# Reading a nanobody interface on a pentatricopeptide repeat protein

## The surface being covered

The nanobody covers a mostly helical face of its target. The middle of that face is nonpolar, built from leucine, isoleucine, valine, alanine, phenylalanine and methionine. Lysine and arginine add positive charge, aspartate and glutamate add negative charge, and a short loop of glycine, prolines and lysine lies beside the helices. The target is a pentatricopeptide repeat-containing protein from Liliopsida, possibly one domain of it. Structures and binding results alike are computed here, not measured, and whether any design really binds is unknown.

Target sequence: MKTPFNDDNAVSNSLVDSYAKCGNILYTRKVFDLMKEHDVISWNSLISGYAVHGLGIDALSLFRKMIDEGPKPME

Starting nanobody: QVQLVESGGGLVQAGGSLRLSCAASGSISRLLLMGWYRQAPGKQRDFLAVISIGGETDYADSVKGRFTISRDNAKNTAYLQMNSLKVEDTAVYYCAALAASDDFSMYWGQGTQVTVSS

Numbering runs straight along each chain, not by an antibody scheme. In the starting model, the binder's Leu33, Phe47, Val50, Ala96 and Met106 all contact the target's Phe63. The binder's Asp58 forms a salt bridge with the target's Arg64, and the side chain of the binder's Arg45 hydrogen-bonds to the target's backbone at Ile67, Gly70 and Pro71. This design is the first incumbent.

## Around Arg64 and Phe63

What happens when the binder changes aspartate 58 to glutamine and tyrosine 59 to aspartate?

Prediction: the new design ranks level with the incumbent, which stays. Asp58 contacts the target's Leu60 and pairs with Arg64; Gln58 keeps Leu60 but swaps the salt bridge for a hydrogen bond to Ser61. Tyr59 gives up its backbone hydrogen bond to Arg64, and Asp59 only grazes that residue. The new polar contact may offset part of the loss.

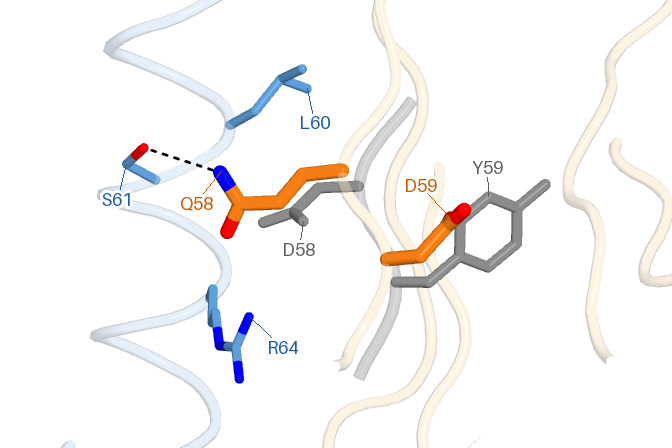
Aspartate 58 to glutamine and tyrosine 59 to aspartate, with the old side chains in gray, the new ones in orange and the target's Leu60, Ser61 and Arg64 in blue. These views use one predicted model apiece and draw its polar contacts as dashes; the text follows the consensus of the predictions, so the two can differ.

Can the third loop take larger and smaller nonpolar side chains, with alanine 96 to isoleucine and methionine 106 to valine?

Prediction: this pair ranks lower, and the incumbent stays. Before the changes, Ala96 touches the target's Phe63, while Met106 touches Phe63 and Met66. Afterwards the model gives no placement reliable enough to read, so the contacts cannot say which change matters or why.

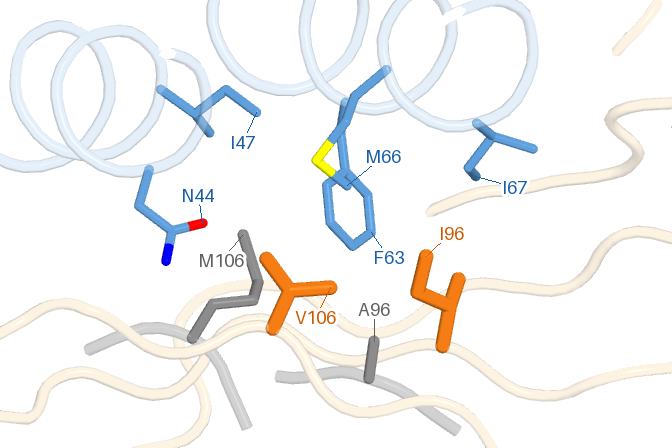
Methionine 106 to valine and alanine 96 to isoleucine, near the target's Asn44, Ile47, Phe63, Met66 and Ile67.

Next, valine 50 becomes alanine and serine 105 becomes isoleucine. Does the smaller residue in the second loop cost anything?

Prediction: the modelled interaction gets stronger, and both changes carry forward in a new incumbent. Val50 touches the target's Leu60 and Phe63; Ala50 keeps only Phe63. Meanwhile the binder's Leu33 and Ser52 gain contact with Leu60, though Leu33 loses Ala59. Perhaps the smaller alanine leaves its neighbors more room. Residue 105 merely brushes Asn44 before and after.

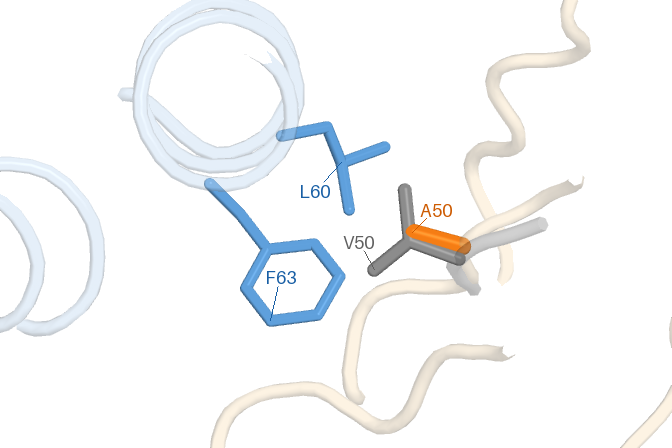
Valine 50 to alanine, beside the target's Leu60 and Phe63.

## From Val52 to Ile57

How does the incumbent respond to leucine 32 to tyrosine together with isoleucine 51 to valine?

Prediction: predicted affinity is essentially unchanged, so the incumbent stays. Tyr32 holds the same two target residues as Leu32, Ala51 and Val52, and residue 51 only skims Leu60 either way. An aromatic ring can still offer a nonpolar surface, which may be why the first swap is tolerated.

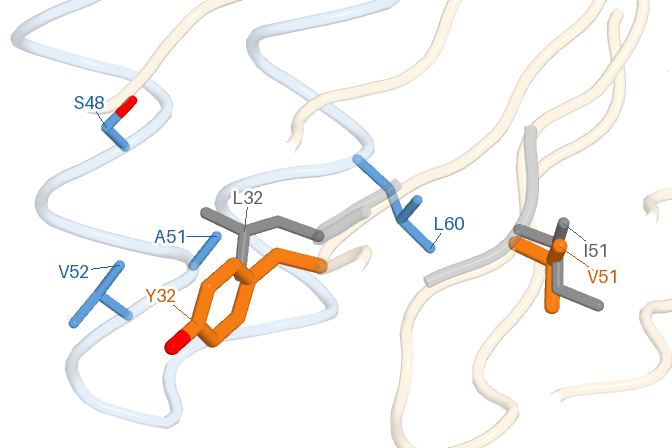
Leucine 32 to tyrosine and isoleucine 51 to valine, near the target's Ser48, Ala51, Val52 and Leu60.

Suppose glutamate 56 becomes serine and leucine 98 becomes phenylalanine. One side chain shrinks and the other grows; what follows?

Prediction: the design ranks far lower, and the incumbent stays. In the incumbent, Glu56 lies against the target's Ile57, and Leu98 against Ile47 and Ser48. The changed design has no dependable modelled pose, so its contacts offer no explanation, and the two changes cannot be told apart.

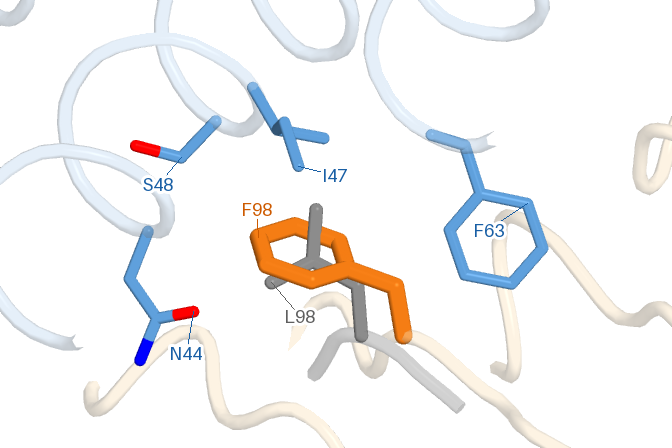
Leucine 98 to phenylalanine, near the target's Asn44, Ile47, Ser48 and Phe63.

Now serine 52 becomes asparagine and aspartate 102 becomes glycine. Is a longer polar side chain useful here, and is the acid needed?

Prediction: this version ranks higher and becomes the incumbent with both changes. Ser52 touches the target's Leu60; Asn52 keeps that contact and adds a side-chain hydrogen bond to the backbone of Gly56, a plausible source of the gain. Asp102 only grazes Lys21, and Gly102 has no steady contact. Elsewhere, Met106 gains a backbone hydrogen bond to Asn44, while Phe104 loses Lys21.

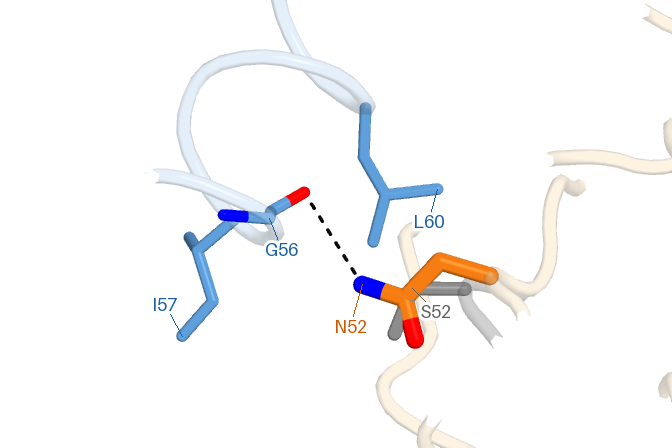
Serine 52 to asparagine, near the target's Gly56, Ile57 and Leu60.

What if glutamate 56 becomes proline and tyrosine 59 becomes tryptophan?

Prediction: the modelled interaction gets weaker, and the incumbent stays. The changed positions themselves do not show why: Pro56 still touches the target's Ile57, and Trp59 keeps the backbone hydrogen bond to Arg64. The visible loss is at the binder's Leu32, which no longer contacts Ser48 or Val52, and that may be part of the cost.

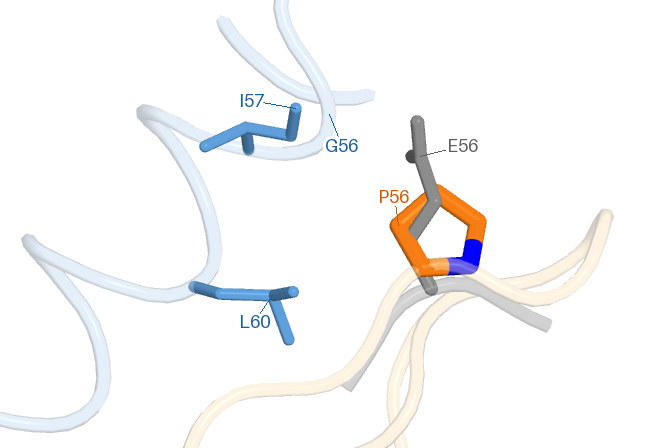
Glutamate 56 to proline, near the target's Gly56, Ile57 and Leu60.

## The nonpolar middle

Leucine 33 and isoleucine have the same number of atoms but different shapes. What does that change do when isoleucine 53 also becomes alanine?

Prediction: predicted affinity is higher, and both changes enter the new incumbent. Leu33 touches the target's Leu60 and Phe63; Ile33 touches both and Ala59 as well, which may help this nonpolar area. Residue 53 has no steady contact before or after. Phe47 gains a backbone hydrogen bond to Asp68, while Asp58 loses Leu60 and Ala96 loses Phe63.

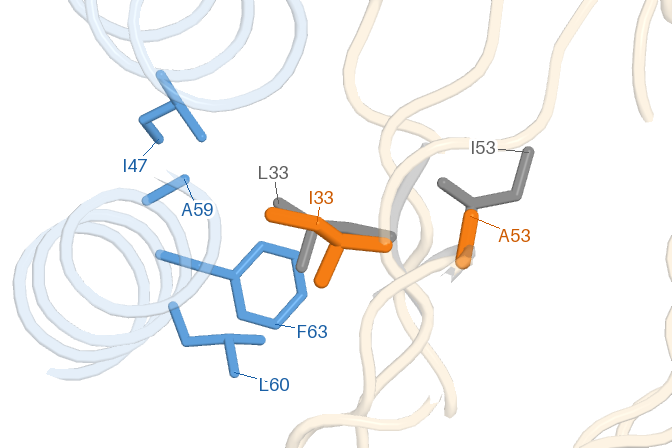
Leucine 33 to isoleucine and isoleucine 53 to alanine, near the target's Ile47, Ala59, Leu60 and Phe63.

Would a large ring at position 50 do more, with alanine 50 to phenylalanine alongside phenylalanine 104 to asparagine?

Prediction: the pair ranks far lower, and the incumbent stays. Phe50 actually touches more of the target, reaching Leu60, Phe63 and Arg64 where Ala50 has only Phe63. But the binder's Phe47 loses Phe63 and Ile67, perhaps because the bulky new ring disturbs its neighbors. At 104, phenylalanine's contacts with Ser48 and Val52 give way to asparagine's faint brush with Val40 and Met74. The two effects cannot be separated.

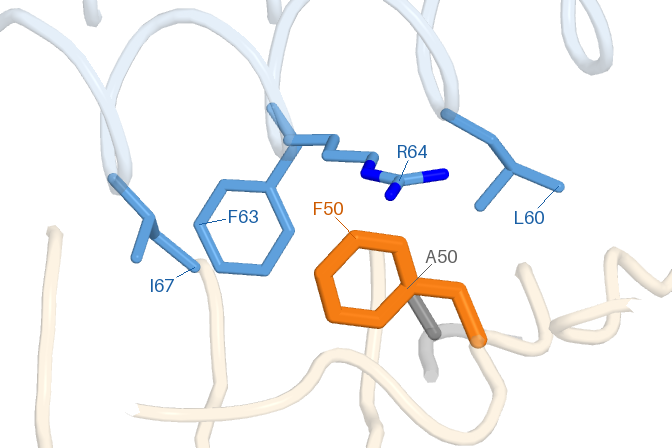
Alanine 50 to phenylalanine, near the target's Leu60, Phe63, Arg64 and Ile67.

Two milder swaps come next: leucine 32 to methionine and phenylalanine 104 to tyrosine. Do they hold the interface?

Prediction: the result ranks lower, leaving the incumbent in place. Met32 keeps the target's Ala51 and Val52 but loses Ser48. Tyr104 keeps Ser48 and Val52 and adds Lys21. Met106 loses its backbone hydrogen bond to Asn44, which may contribute, though the contacts do not settle the matter.

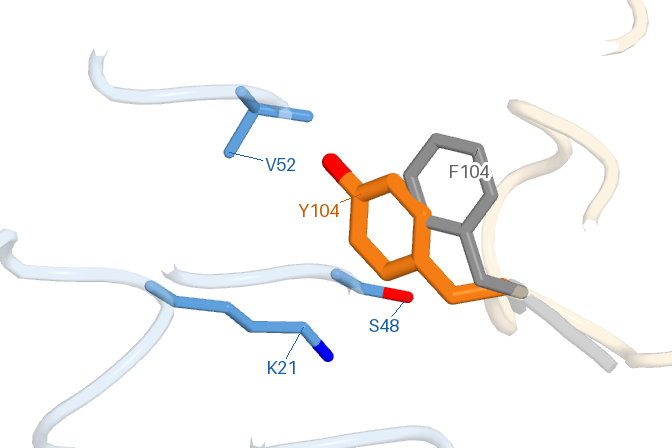
Phenylalanine 104 to tyrosine, near the target's Lys21, Ser48 and Val52.

What does the nonpolar middle make of isoleucine 33 to serine, paired with glutamate 56 to leucine?

Prediction: the modelled interaction gets far weaker, and the incumbent stays. Ile33 contacts the target's Ala59, Leu60 and Phe63, whereas Ser33 retains only Phe63. A small, polar side chain probably suits these nonpolar neighbors poorly. Leu56 trades Ile57 for Leu60, so its share of the loss remains open.

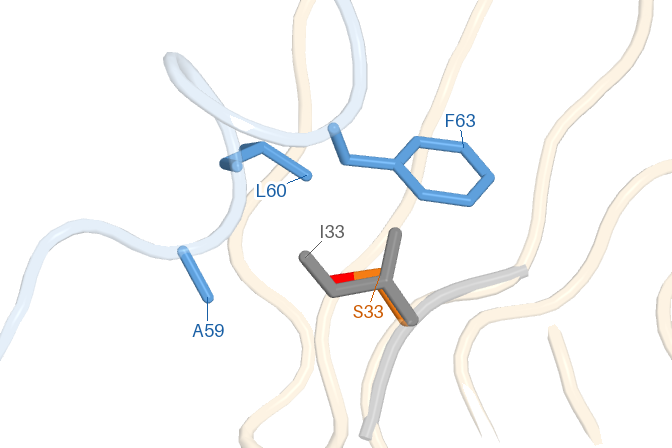
Isoleucine 33 to serine, with the old binder laid onto the new pose, near the target's Ala59, Leu60 and Phe63.

## Ser48, Val52 and Ile57 revisited

Can the third loop gain from two tryptophans, phenylalanine 104 to tryptophan and isoleucine 105 to tryptophan?

Prediction: predicted affinity is lower, and the incumbent stays. Trp104 keeps the target's Ser48 and Val52, and Trp105 goes from grazing Asn44 to contacting Val40 and Ile41. Yet Phe47 loses Phe63. The added bulk may come at the expense of contacts elsewhere, so more contact at a changed site need not mean a better design.

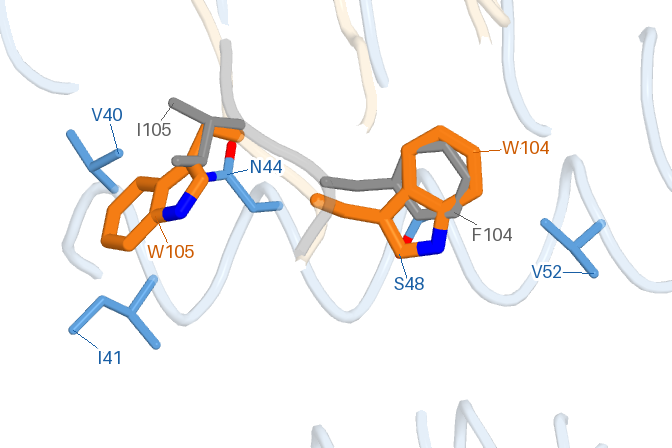
Phenylalanine 104 to tryptophan and isoleucine 105 to tryptophan, near the target's Val40, Ile41, Asn44, Ser48 and Val52.

In this round, isoleucine 51 becomes tyrosine and glutamate 56 becomes leucine. Does either position insist on its old side chain?

Prediction: the design ranks about even with the incumbent, which stays. Tyr51, like Ile51, only skims the target's Leu60. Leu56 keeps Glu56's contact with Ile57, a reasonable nonpolar match. Asn52 loses its hydrogen bond to the backbone of Gly56, so that bond does not appear decisive in this setting.

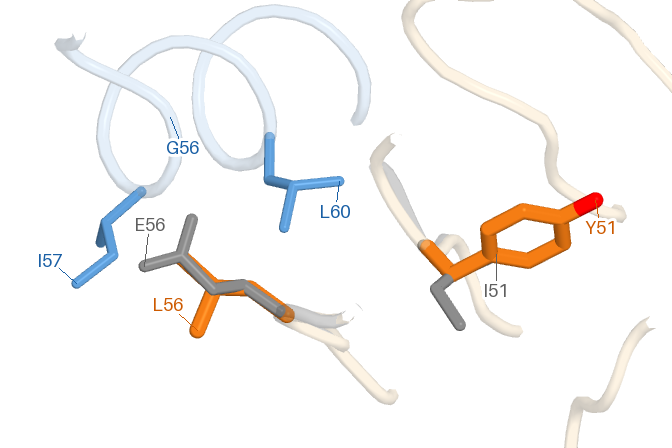
Glutamate 56 to leucine and isoleucine 51 to tyrosine, near the target's Gly56, Ile57 and Leu60.

How about removing one charge and adding another, with glutamate 56 to glutamine and phenylalanine 104 to aspartate?

Prediction: this combination ranks lower, and the incumbent stays. Gln56 still touches the target's Ile57. Asp104, however, loses Ser48 and Val52 and barely reaches Asn44; a charged side chain is likely a poor replacement for a ring beside Val52. Phe47 also loses Phe63, and Asp103 loses its salt bridge with Lys21.

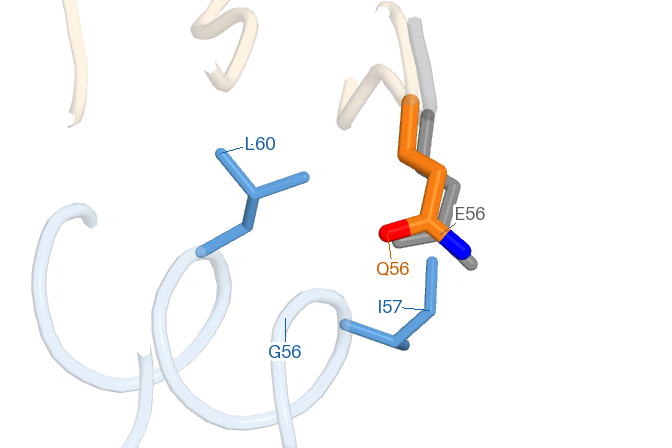
Glutamate 56 to glutamine, near the target's Gly56, Ile57 and Leu60.

## From the middle to the rim

What if isoleucine 33 returns to leucine and alanine 50 returns to valine?

Prediction: the modelled interaction gets weaker, so the incumbent stays. Leu33 keeps the target's Ala59 and Phe63 but loses Leu60, while Val50 touches both Leu60 and Phe63. Phe47 loses its backbone hydrogen bond to Asp68, a possible part of the cost. The pair does not show which reversal matters more.

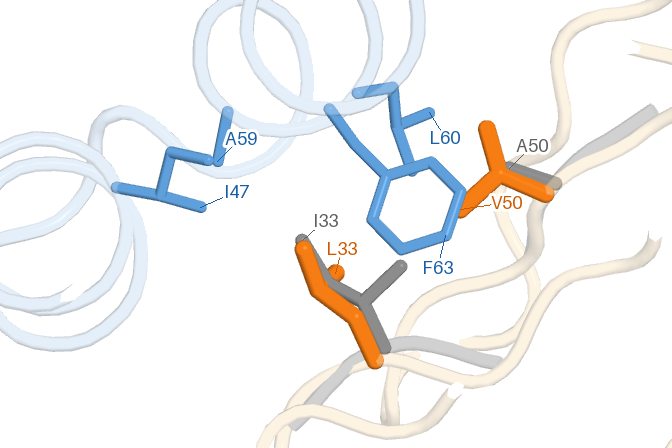
Isoleucine 33 to leucine and alanine 50 to valine, near the target's Ile47, Ala59, Leu60 and Phe63.

Isoleucine 33 to leucine appears again, now with methionine 106 to asparagine. What does the new partner do?

Prediction: the pair ranks lower, and the incumbent stays. Leu33 keeps all three of Ile33's target contacts: Ala59, Leu60 and Phe63. Met106 touches Phe63 and Met66 and makes a backbone hydrogen bond to Asn44; Asn106 has no steady contact. Polar asparagine is probably a poor stand-in beside those nonpolar residues, though leucine 33 may also contribute.

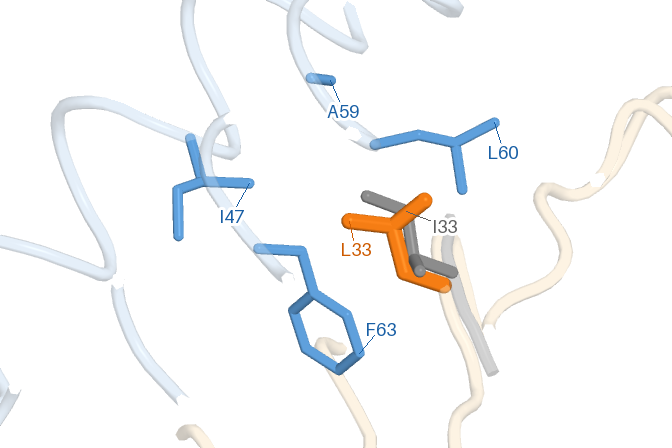
Isoleucine 33 to leucine, near the target's Ile47, Ala59, Leu60 and Phe63.

Could an aromatic ring serve from a different place in the loop, with alanine 100 to tyrosine and phenylalanine 104 to glycine?

Prediction: predicted affinity is higher, and the two changes together define the new incumbent. Ala100 has no steady contact; Tyr100 takes up the target's Ser48 and Val52, the residues Phe104 held. Gly104 instead makes a backbone hydrogen bond to Asn44. That exchange may explain the gain, despite the binder's Asp103 now sitting near the target's Asp17, a like charge.

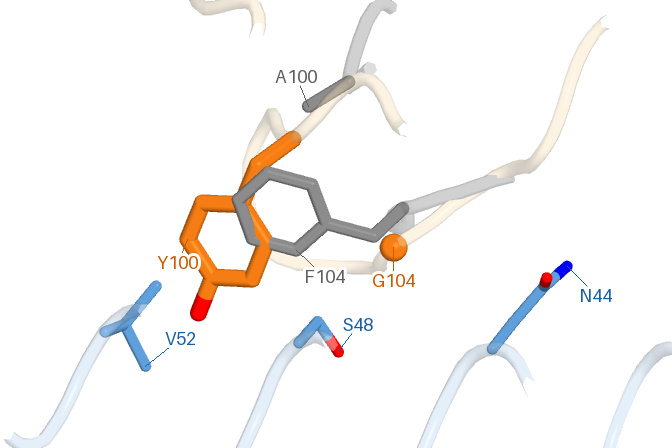
Phenylalanine 104 to glycine and alanine 100 to tyrosine, near the target's Asn44, Ser48 and Val52.

At the edge of the first loop, serine 29 becomes aspartate and arginine 30 becomes serine. Does the interface notice?

Prediction: there is no clear shift in rank, and the incumbent stays. Residue 29 has no steady target contact before or after. Arg30 only grazes the target's Val52, and Ser30 loses even that, so little contact is at stake.

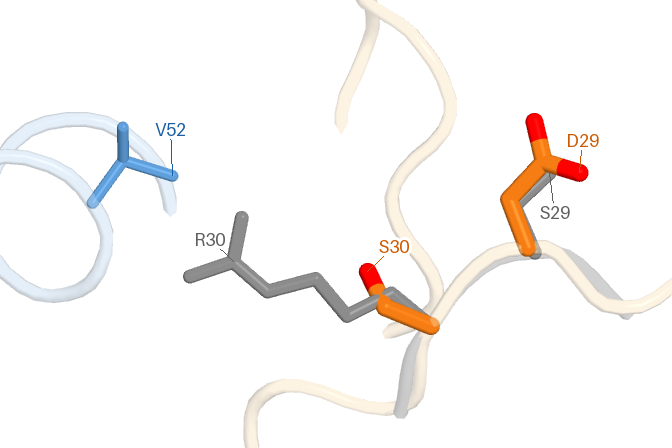
Arginine 30 to serine and serine 29 to aspartate, near the target's Val52.

## The assembled interface

The overall best is the incumbent with tyrosine 100 and glycine 104, which ranks far higher than the starting design. It also carries isoleucine 33, alanine 50, asparagine 52, alanine 53, glycine 102 and isoleucine 105.

Final nanobody: QVQLVESGGGLVQAGGSLRLSCAASGSISRLLIMGWYRQAPGKQRDFLAAINAGGETDYADSVKGRFTISRDNAKNTAYLQMNSLKVEDTAVYYCAALAYSGDGIMYWGQGTQVTVSS

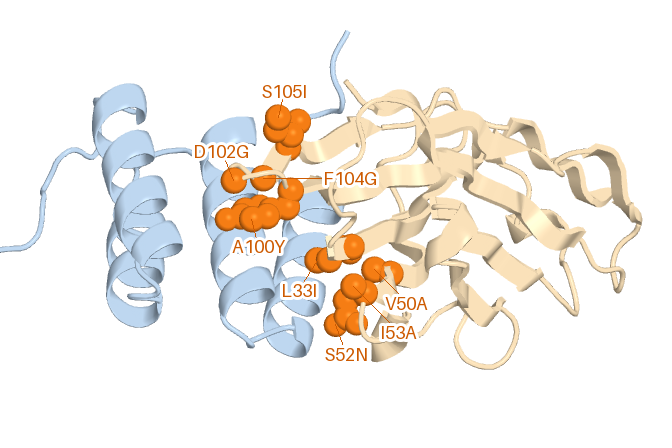
The whole final complex, with the target in pale blue, the binder in pale orange and the side chains that differ from the start as orange spheres.

## What this target wants from a binder

The predictions favor a nonpolar core against the target's Ala59, Leu60, Phe63 and Met66. Isoleucine suits binder position 33; serine there falls in a far weaker pair, and leucine in two weaker ones. Position 50 favors small alanine over valine or phenylalanine, and methionine is the safest choice at 106. Each of these readings comes from paired changes, so none is proven alone.

Near Ser48 and Val52, the favored arrangement is tyrosine 100 with glycine 104, tested only together. With alanine at 100, tyrosine, tryptophan, asparagine and aspartate at 104 all appear in lower-ranked pairs. Leucine 32 also serves this area, and tyrosine is tolerated there.

Asparagine 52 is a sensible polar choice beside Gly56, though its hydrogen bond seems dispensable. Position 56 accepts leucine in one pair, while serine, proline and glutamine occur only in weaker ones. Arg45, which reaches the target's backbone, and Asp103, which pairs with Lys21, are worth keeping, but neither is tested directly. Positions 29, 30 and 51 look permissive.

What to avoid, on these predictions, is polarity in the nonpolar core, bulk at position 50, and judging a change by its new contacts alone.